The starting design is a minibinder of 73 residues that lies against an 8-oxo-dGTP diphosphatase from Parachlamydiaceae. Every structure and every effect on binding described here is computed, and none is measured.

Target sequence: MQQVTRFGVYGVAIRDGKILLITKKPQGCYPSMLDLPGGGIEFGETAEDTLRREFSEEVGMTFQKMHLLDNLSNCMKITHLEKPFLFHHVGQIYQVEEWEVMQHIQPEEIFSWYRLSDLNHDILTPLTRKALHLPAIASAQKC

Starting design: MRVVTLYLTKKEIEELAELVQEIGKRLGVDDMYVMEDNDGNIIIFLYKEDKDEDGEDEDRIYKVILKRPKDDQ

The two are predicted to dock like this:
Amino acid sequence: MQQVTRFGVYGVAIRDGKILLITKKPQGCYPSMLDLPGGGIEFGETAEDTLRREFSEEVGMTFQKMHLLDNLSNCMKITHLEKPFLFHHVGQIYQVEEWEVMQHIQPEEIFSWYRLSDLNHDILTPLTRKALHLPAIASAQKC
Amino acid sequence: MRVVTLYLTKKEIEELAELVQEIGKRLGVDDMYVMEDNDGNIIIFLYKEDKDEDGEDEDRIYKVILKRPKDDQ
């Protein structure tokens, strides 16, 4: 069975009890699920380089501060049209603060601010769901 | 997208997951993903492009979530 590992950097932005999430495309891993903005580290990038690039590209935002929350992983069997593979997803999860919308960028992804108290965890990607259980974020959901 | 969540025994998850996949094949879905976690839960994603008569139906995306209840042994 093929084994695939992806290593990425993801950002948590929370405002007024809402979290910023993108909608994954229907094709690819985690079809149509909600995910944190972020993505794979490109050759030569630091985690900060990756996150700043992905936020700009995906949601059209800059930010001033980022703080590592945890390194999370998930491994699951995915079968795509009867072809199985093992997917090992490793992510560094950062809290992002002091963001601003970039008026000159068209975001590449569909995204929205979702109320944490109303969020259906069954439609979150595995790493996003695990991130919402981190202490710094879980306390924001209890409101 | 339509989401159905069912809380089942491990055996029921395995059997229903196979049936859902067979239904997807018979319906001629354009894409299908089956995701299995380490706890025996299964998520099945079915996509069928709506190009039938009117092309109006936007709900040709189905997600079937088959999972164990936390307190059901």
């Amino acid at each position: 069975m093929q084994q695939v590992t992806r290593f990425g950097v993801y950002g948590v932005a929370i405002r007024d009890g809402k979290i910023l999430l993108i909608t994954k495309k229907p094709q690819g891993c985690y079809p149509s699920m909600l995910d944190l903005p972020g993505g794979g580290i490109e050759f030569g990038e630091t985690a900060e380089d990756t996150l700043r690039r992905e936020f700009s590209e995906e949601v059209g935002m800059t930010f001033q501060k980022m703080h590592l929350l945890d390194n999370l992983s998930n491994c699951m069997k995915i079968t795509h049209l009867e072809k199985p593979f093992l997917f090992h997803h490793v992510g560094q999860i950062y809290q992002v603060e002091e963001w601003e919308v970039m008026q000159h960028i068209q975001p590449e992804e569909i995204f929205s601010w979702y109320r944490l108290s109303d969020l259906n965890h069954d439609i979150l990607t595995p790493l996003t769901r695990k991130a919402l259980h981190l202490p710094a974020i879980a306390s924001a959901q209890k409101c | 997208m339509r989401v159905v969540t069912l809380y089942l025994t491990k055996k029921e998850i395995e059997e229903l997951a196979e049936l859902v996949q067979e239904i997807g094949k018979r319906l001629g879905v354009d894409d299908m993903y089956v995701m299995e976690d380490n706890d025996g839960n299964i998520i099945i994603f079915l996509y069928k492009e709506d190009k039938d008569e009117d092309g109006e139906d936007e709900d040709r995306i189905y997600k079937v979530i088959l999972k164990r209840p936390k307190d059901d042994q």

The binder's second strand pairs with a strand of the target: Met32, Val34 and Glu36 form backbone hydrogen bonds with the target's Leu81, Thr79 and Lys77, respectively. Between them, the binder's Tyr33 and Met35 reach toward the target loop around Pro31, which Phe45 on the third strand also touches. On the flanks, the binder's Lys25 and Lys67 form salt bridges with the target's Glu82 and Asp122. Each variant is built from the best design so far, the incumbent, and compared with it.

What does M32I do on the binder's second strand? It is predicted to weaken binding. Isoleucine keeps the backbone hydrogen bond to the target's Leu81 and even adds packing against that residue, so the contacts do not explain the loss. Met32 stays.

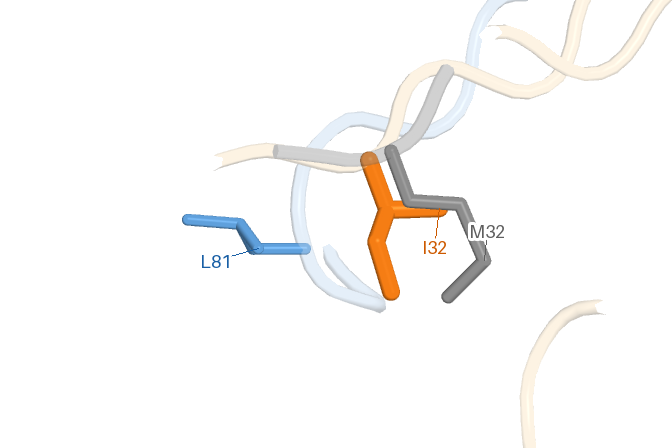
M32I beside the target's Leu81, with the old side chain in gray, the new one in orange and target residues in blue. Each close-up shows one of several predicted models, with close polar atoms joined by dashes; the description keeps to bonds found in a majority of the models.

How does Y33W fare, one position along? Predicted binding is about the same. Tyrosine hydrogen-bonds to the backbone of the target's Gly28 and packs against Gly28, Pro31 and His80. Tryptophan gives up the bond but spreads onto Cys29, Ile78 and Phe85 as well, perhaps an even trade. The incumbent keeps Tyr33.

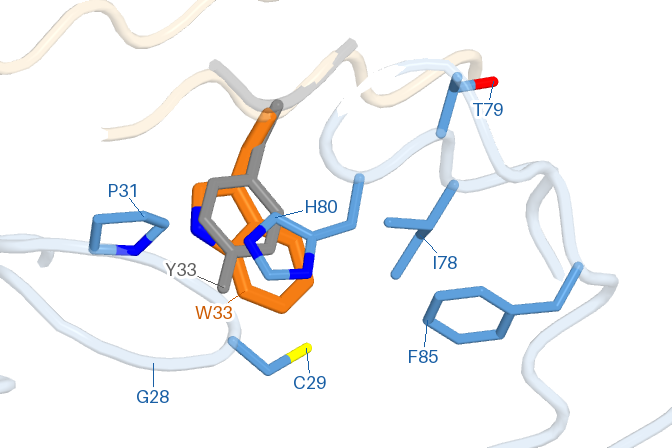
Y33W with the target's Gly28, Cys29, Pro31, Ile78, His80 and Phe85.

What happens when V34Y is paired with K67S on the fourth strand? The variant underperforms badly in silico and is dropped. Tyr34 retains the backbone bond to the target's Thr79 and packs against it, but Ser67 loses the salt bridge to Asp122. The backbone bond between the binder's Met32 and the target's Leu81 also disappears. Disturbed strand pairing and the missing charge are both plausible causes.

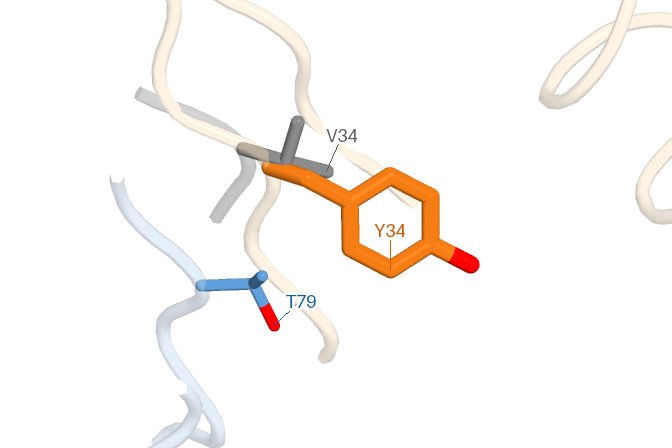
V34Y next to the target's Thr79.

And F45M together with K63M, on the third and fourth strands? This pair is predicted to strengthen binding and becomes the incumbent. Met45 still rests on the target's Pro31, though it loses phenylalanine's contact with Ser32. Lys63 only grazed the target's Met33 and Ile123; Met63 grazes these and Pro31, while the binder's Val3 now packs on Ile123. An uncharged chain may suit this greasy patch better, but neither change can be credited alone.

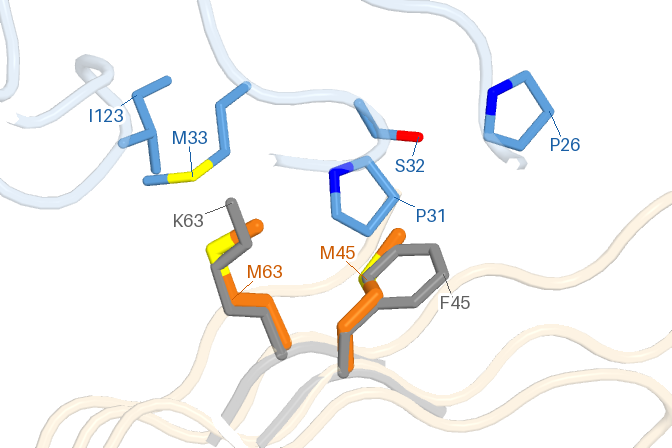
F45M and K63M with the target's Pro26, Pro31, Ser32, Met33 and Ile123.

What does M63S make of that position? The variant is predicted to bind worse, so Met63 remains. Serine has no lasting contact with the target, where methionine brushed Pro31, Met33 and Ile123. This suggests that a long nonpolar side chain helps here even when its touch is light.

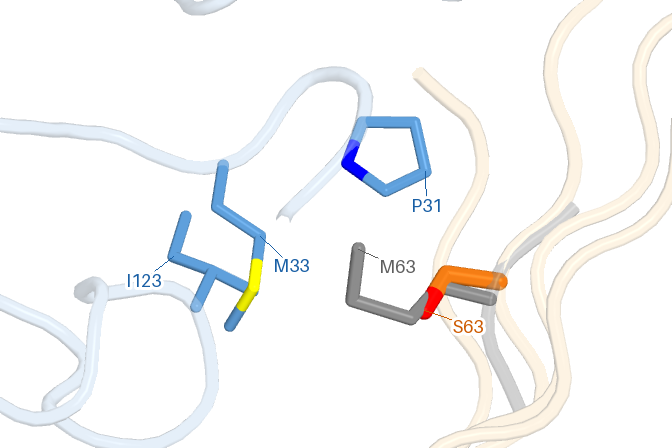
M63S near the target's Pro31, Met33 and Ile123.

How does Y33W behave in this background? It again makes no real difference in silico and is not adopted. As before, the hydrogen bond to the target's Gly28 is exchanged for broader packing. The binder's Tyr47 and Ile61 also meet the target's Gln27 and Pro26, without tipping the balance.

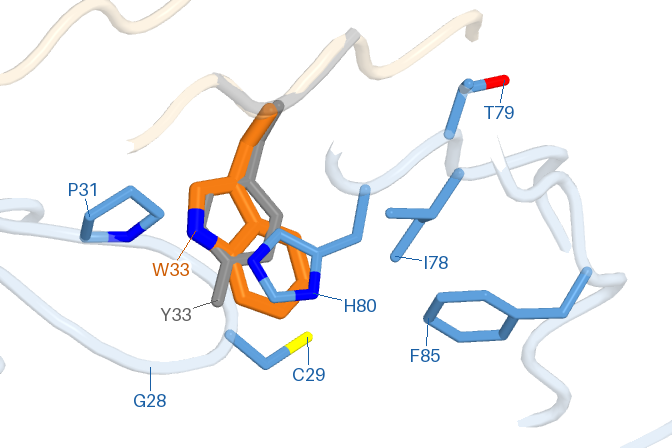
Y33W among the target's Gly28, Cys29, Pro31, Ile78, His80 and Phe85.

What about P69K, in a loop near the binder's end? Predicted binding holds level, and the incumbent stands. Neither proline nor lysine keeps contact with the target, so the new charge has no evident partner there.

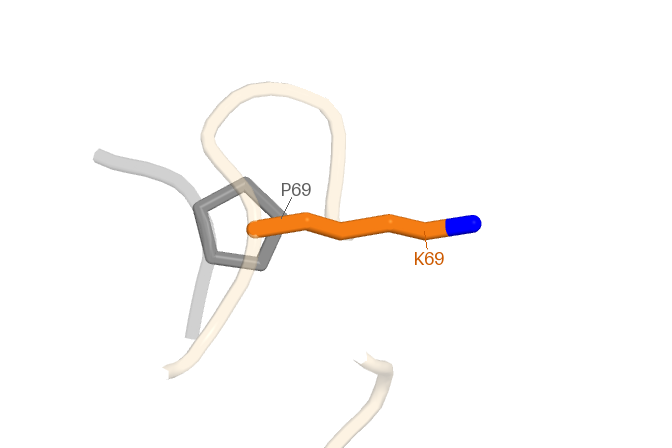
P69K, with no target residue close enough to draw.

Where does Y33K leave the design? It underperforms the incumbent in silico and is set aside. Lysine preserves the hydrogen bond to the target's Gly28 and still packs on Pro31 and His80, trading packing on Gly28 for Cys29. Since tryptophan holds level without that bond, a broad aromatic face probably matters more here than the bond does.

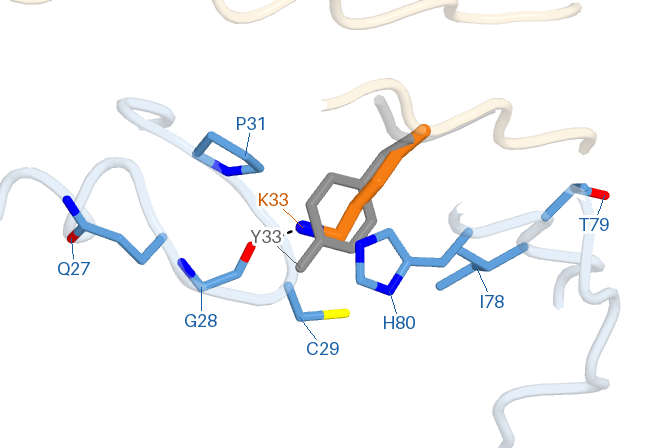
Y33K with the target's Gly28, Cys29, Pro31 and His80.

What comes of R2V on the first strand? The variant is predicted to bind about as well and is not kept. Neither side chain engages the target steadily, which fits the indifference to losing a positive charge.

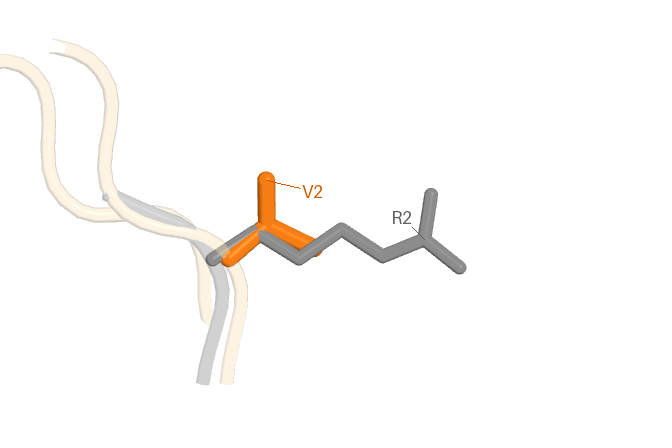
R2V, with no target residue within drawing range.

How does I43L on the third strand compare? The computed result is a tie, so Ile43 stays. Both isomers merely skim the target's Met33 and Asp122, and moving the branch point apparently matters little.

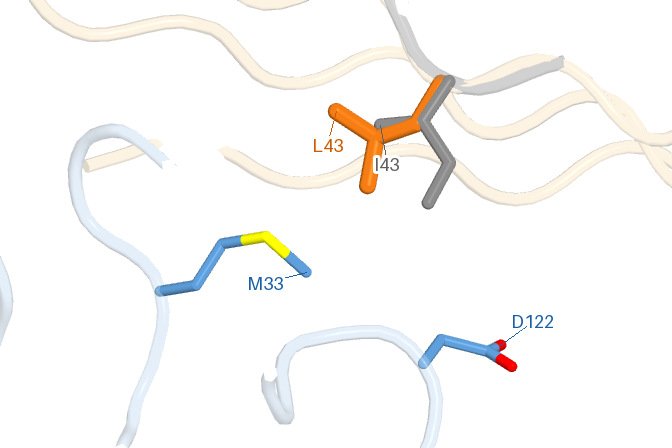
I43L near the target's Met33 and Asp122.

What is the effect of I61S on the fourth strand? Predicted binding is essentially unchanged, as is the incumbent. Isoleucine packs on the target's Ser32, whereas serine only brushes Ser32 and Pro26. That packing seems dispensable, perhaps because the binder's Met1 takes it up.

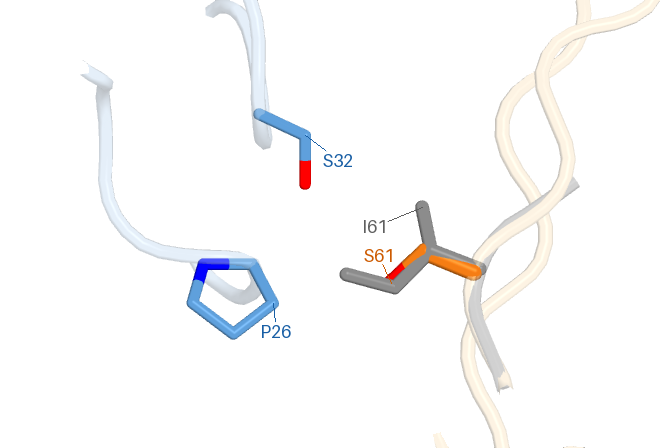
I61S beside the target's Pro26 and Ser32.

Back on the second strand, what does M35Q do? It performs on a par with the incumbent in silico and is not carried forward. Methionine lies against the target's Tyr30, Pro31, Met33 and Ile78. Glutamine instead packs on Met76 and hydrogen-bonds to the backbone of Cys29, which may offset the lost hydrophobic contact.

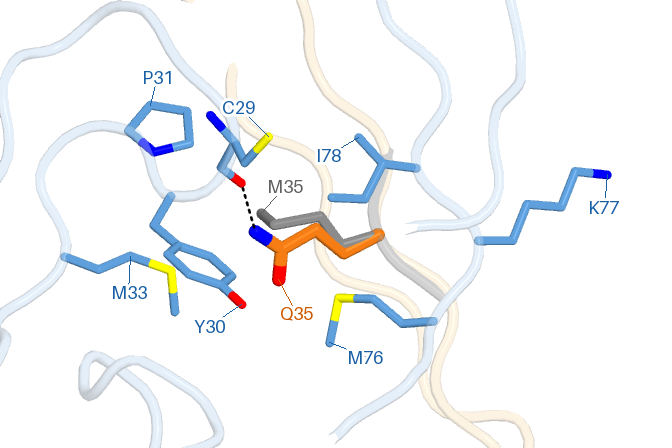
M35Q with the target's Cys29, Tyr30, Pro31, Met33, Met76 and Ile78.

What follows from Y33P combined with E36D? The variant is predicted to bind far worse and is discarded. Pro33 still touches the target's Pro31 and His80 but loses Gly28 entirely, while Asp36 keeps the backbone bond to Lys77. The binder's Met32 loses its backbone bond to the target's Leu81. Proline lacks an amide hydrogen and fits poorly in strands, making it the likelier cause, although the changes are not tested separately.

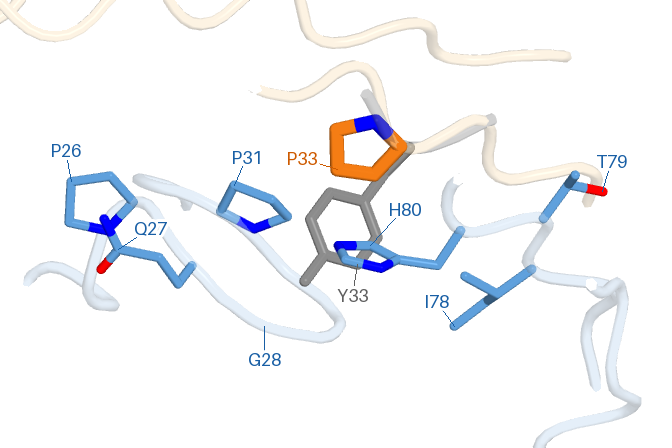
Y33P with the target's Gly28, Pro31, Ile78 and His80.

How do Y33Q and V34Y work side by side? They are predicted to weaken binding sharply, and the incumbent is retained. Gln33 keeps the hydrogen bond to the target's Gly28 and packs on Pro31 and His80, but no longer on Gly28. Tyr34 again holds Thr79 by its backbone and packs against it. Such modest shifts hardly explain so large a drop. The missing ring at position 33 may contribute, and V34Y is suspect because both variants carrying it do badly, though it never appears alone.

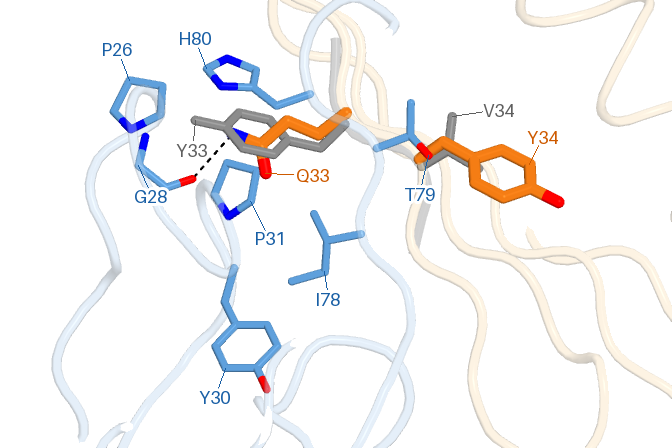
Y33Q and V34Y with the target's Gly28, Pro31, Thr79 and His80.

What does N38L bring to the loop after the second strand? The prediction barely moves, so Asn38 remains. Either side chain only grazes the target's Cys75, probably too lightly for polarity to matter.

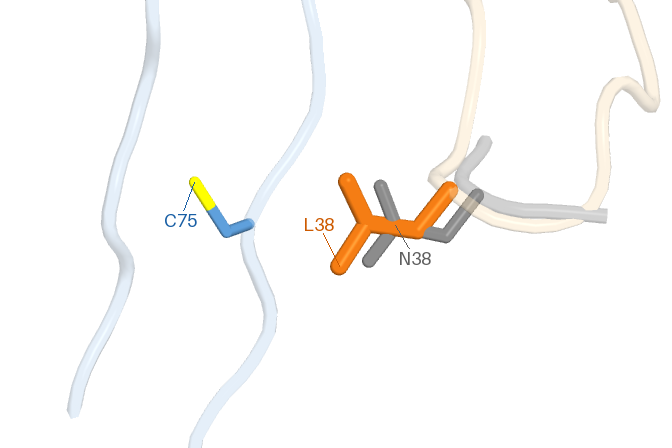
N38L near the target's Cys75.

And D30L with Y47W, on the second and third strands? This variant underperforms in silico and is left behind. The binder's position 30 has no steady contact with the target before or after, and tryptophan packs on the target's Pro26 as tyrosine did. The contacts do not show which change is responsible, or why.

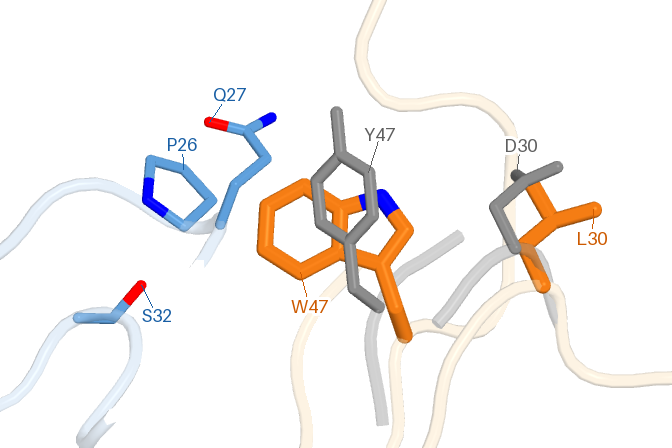
Y47W and D30L, with the target's Pro26, Gln27 and Ser32.

How does M45Y on the third strand turn out? It outperforms the incumbent in silico and takes its place. Methionine packed only on the target's Pro31. Tyrosine packs on Pro31 and Ser32, as the original phenylalanine did, and adds hydrogen bonds to Ser32 and the backbone of Pro26. Its hydroxyl probably makes the difference, since this loop offers polar partners beside its nonpolar surface.

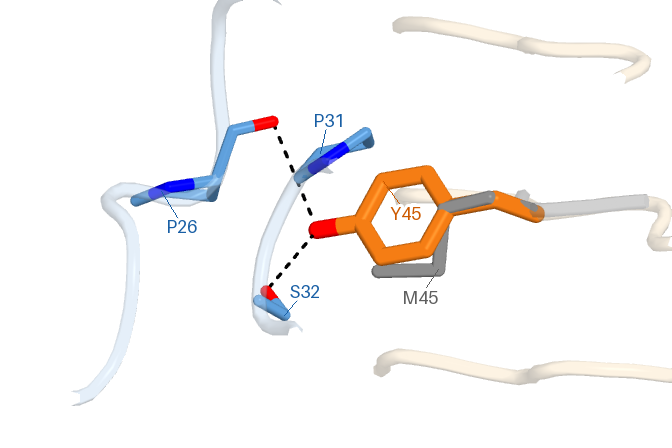
M45Y with the target's Pro26, Pro31 and Ser32.

That variant is the best overall. It differs from the start by F45Y and K63M and is predicted to bind far better, with a confidently modelled interface.

Final design: MRVVTLYLTKKEIEELAELVQEIGKRLGVDDMYVMEDNDGNIIIYLYKEDKDEDGEDEDRIYMVILKRPKDDQ

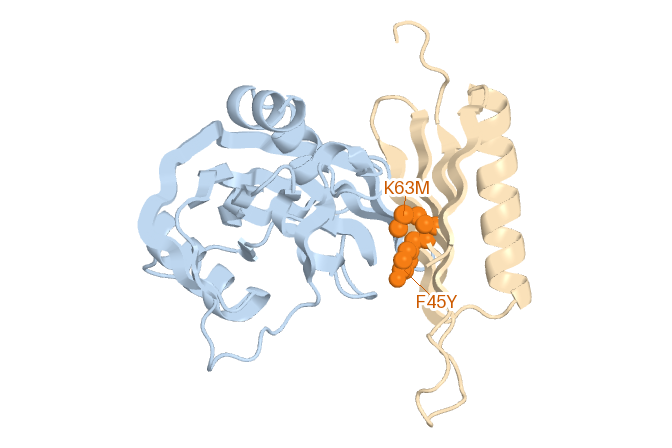
The final complex, with the target in pale blue, the binder in pale orange and the side chains that differ from the start as orange spheres.

The predictions favor a binder whose positions 32, 34 and 36 pair backbone to backbone with the target's Leu81, Thr79 and Lys77, with methionine preferred over isoleucine at 32 and valine the safer choice at 34. Against the target's Pro31 loop, they favor an aromatic residue at binder position 33 and a tyrosine at 45 that both packs and hydrogen-bonds, while 35 accepts methionine or glutamine. At binder position 63, methionine is favored over serine near the target's Met33 and Ile123. The best design also retains Tyr47 against the target's Pro26, and the salt bridges from Lys25 and Lys67 to the target's Glu82 and Asp122, though none of these is tested alone.

The predictions argue against lysine at binder position 33 and, with less certainty because they come in pairs of changes, against proline or glutamine there and tyrosine at 34. The changes tried at binder positions 2, 38, 43, 61 and 69 make little predicted difference.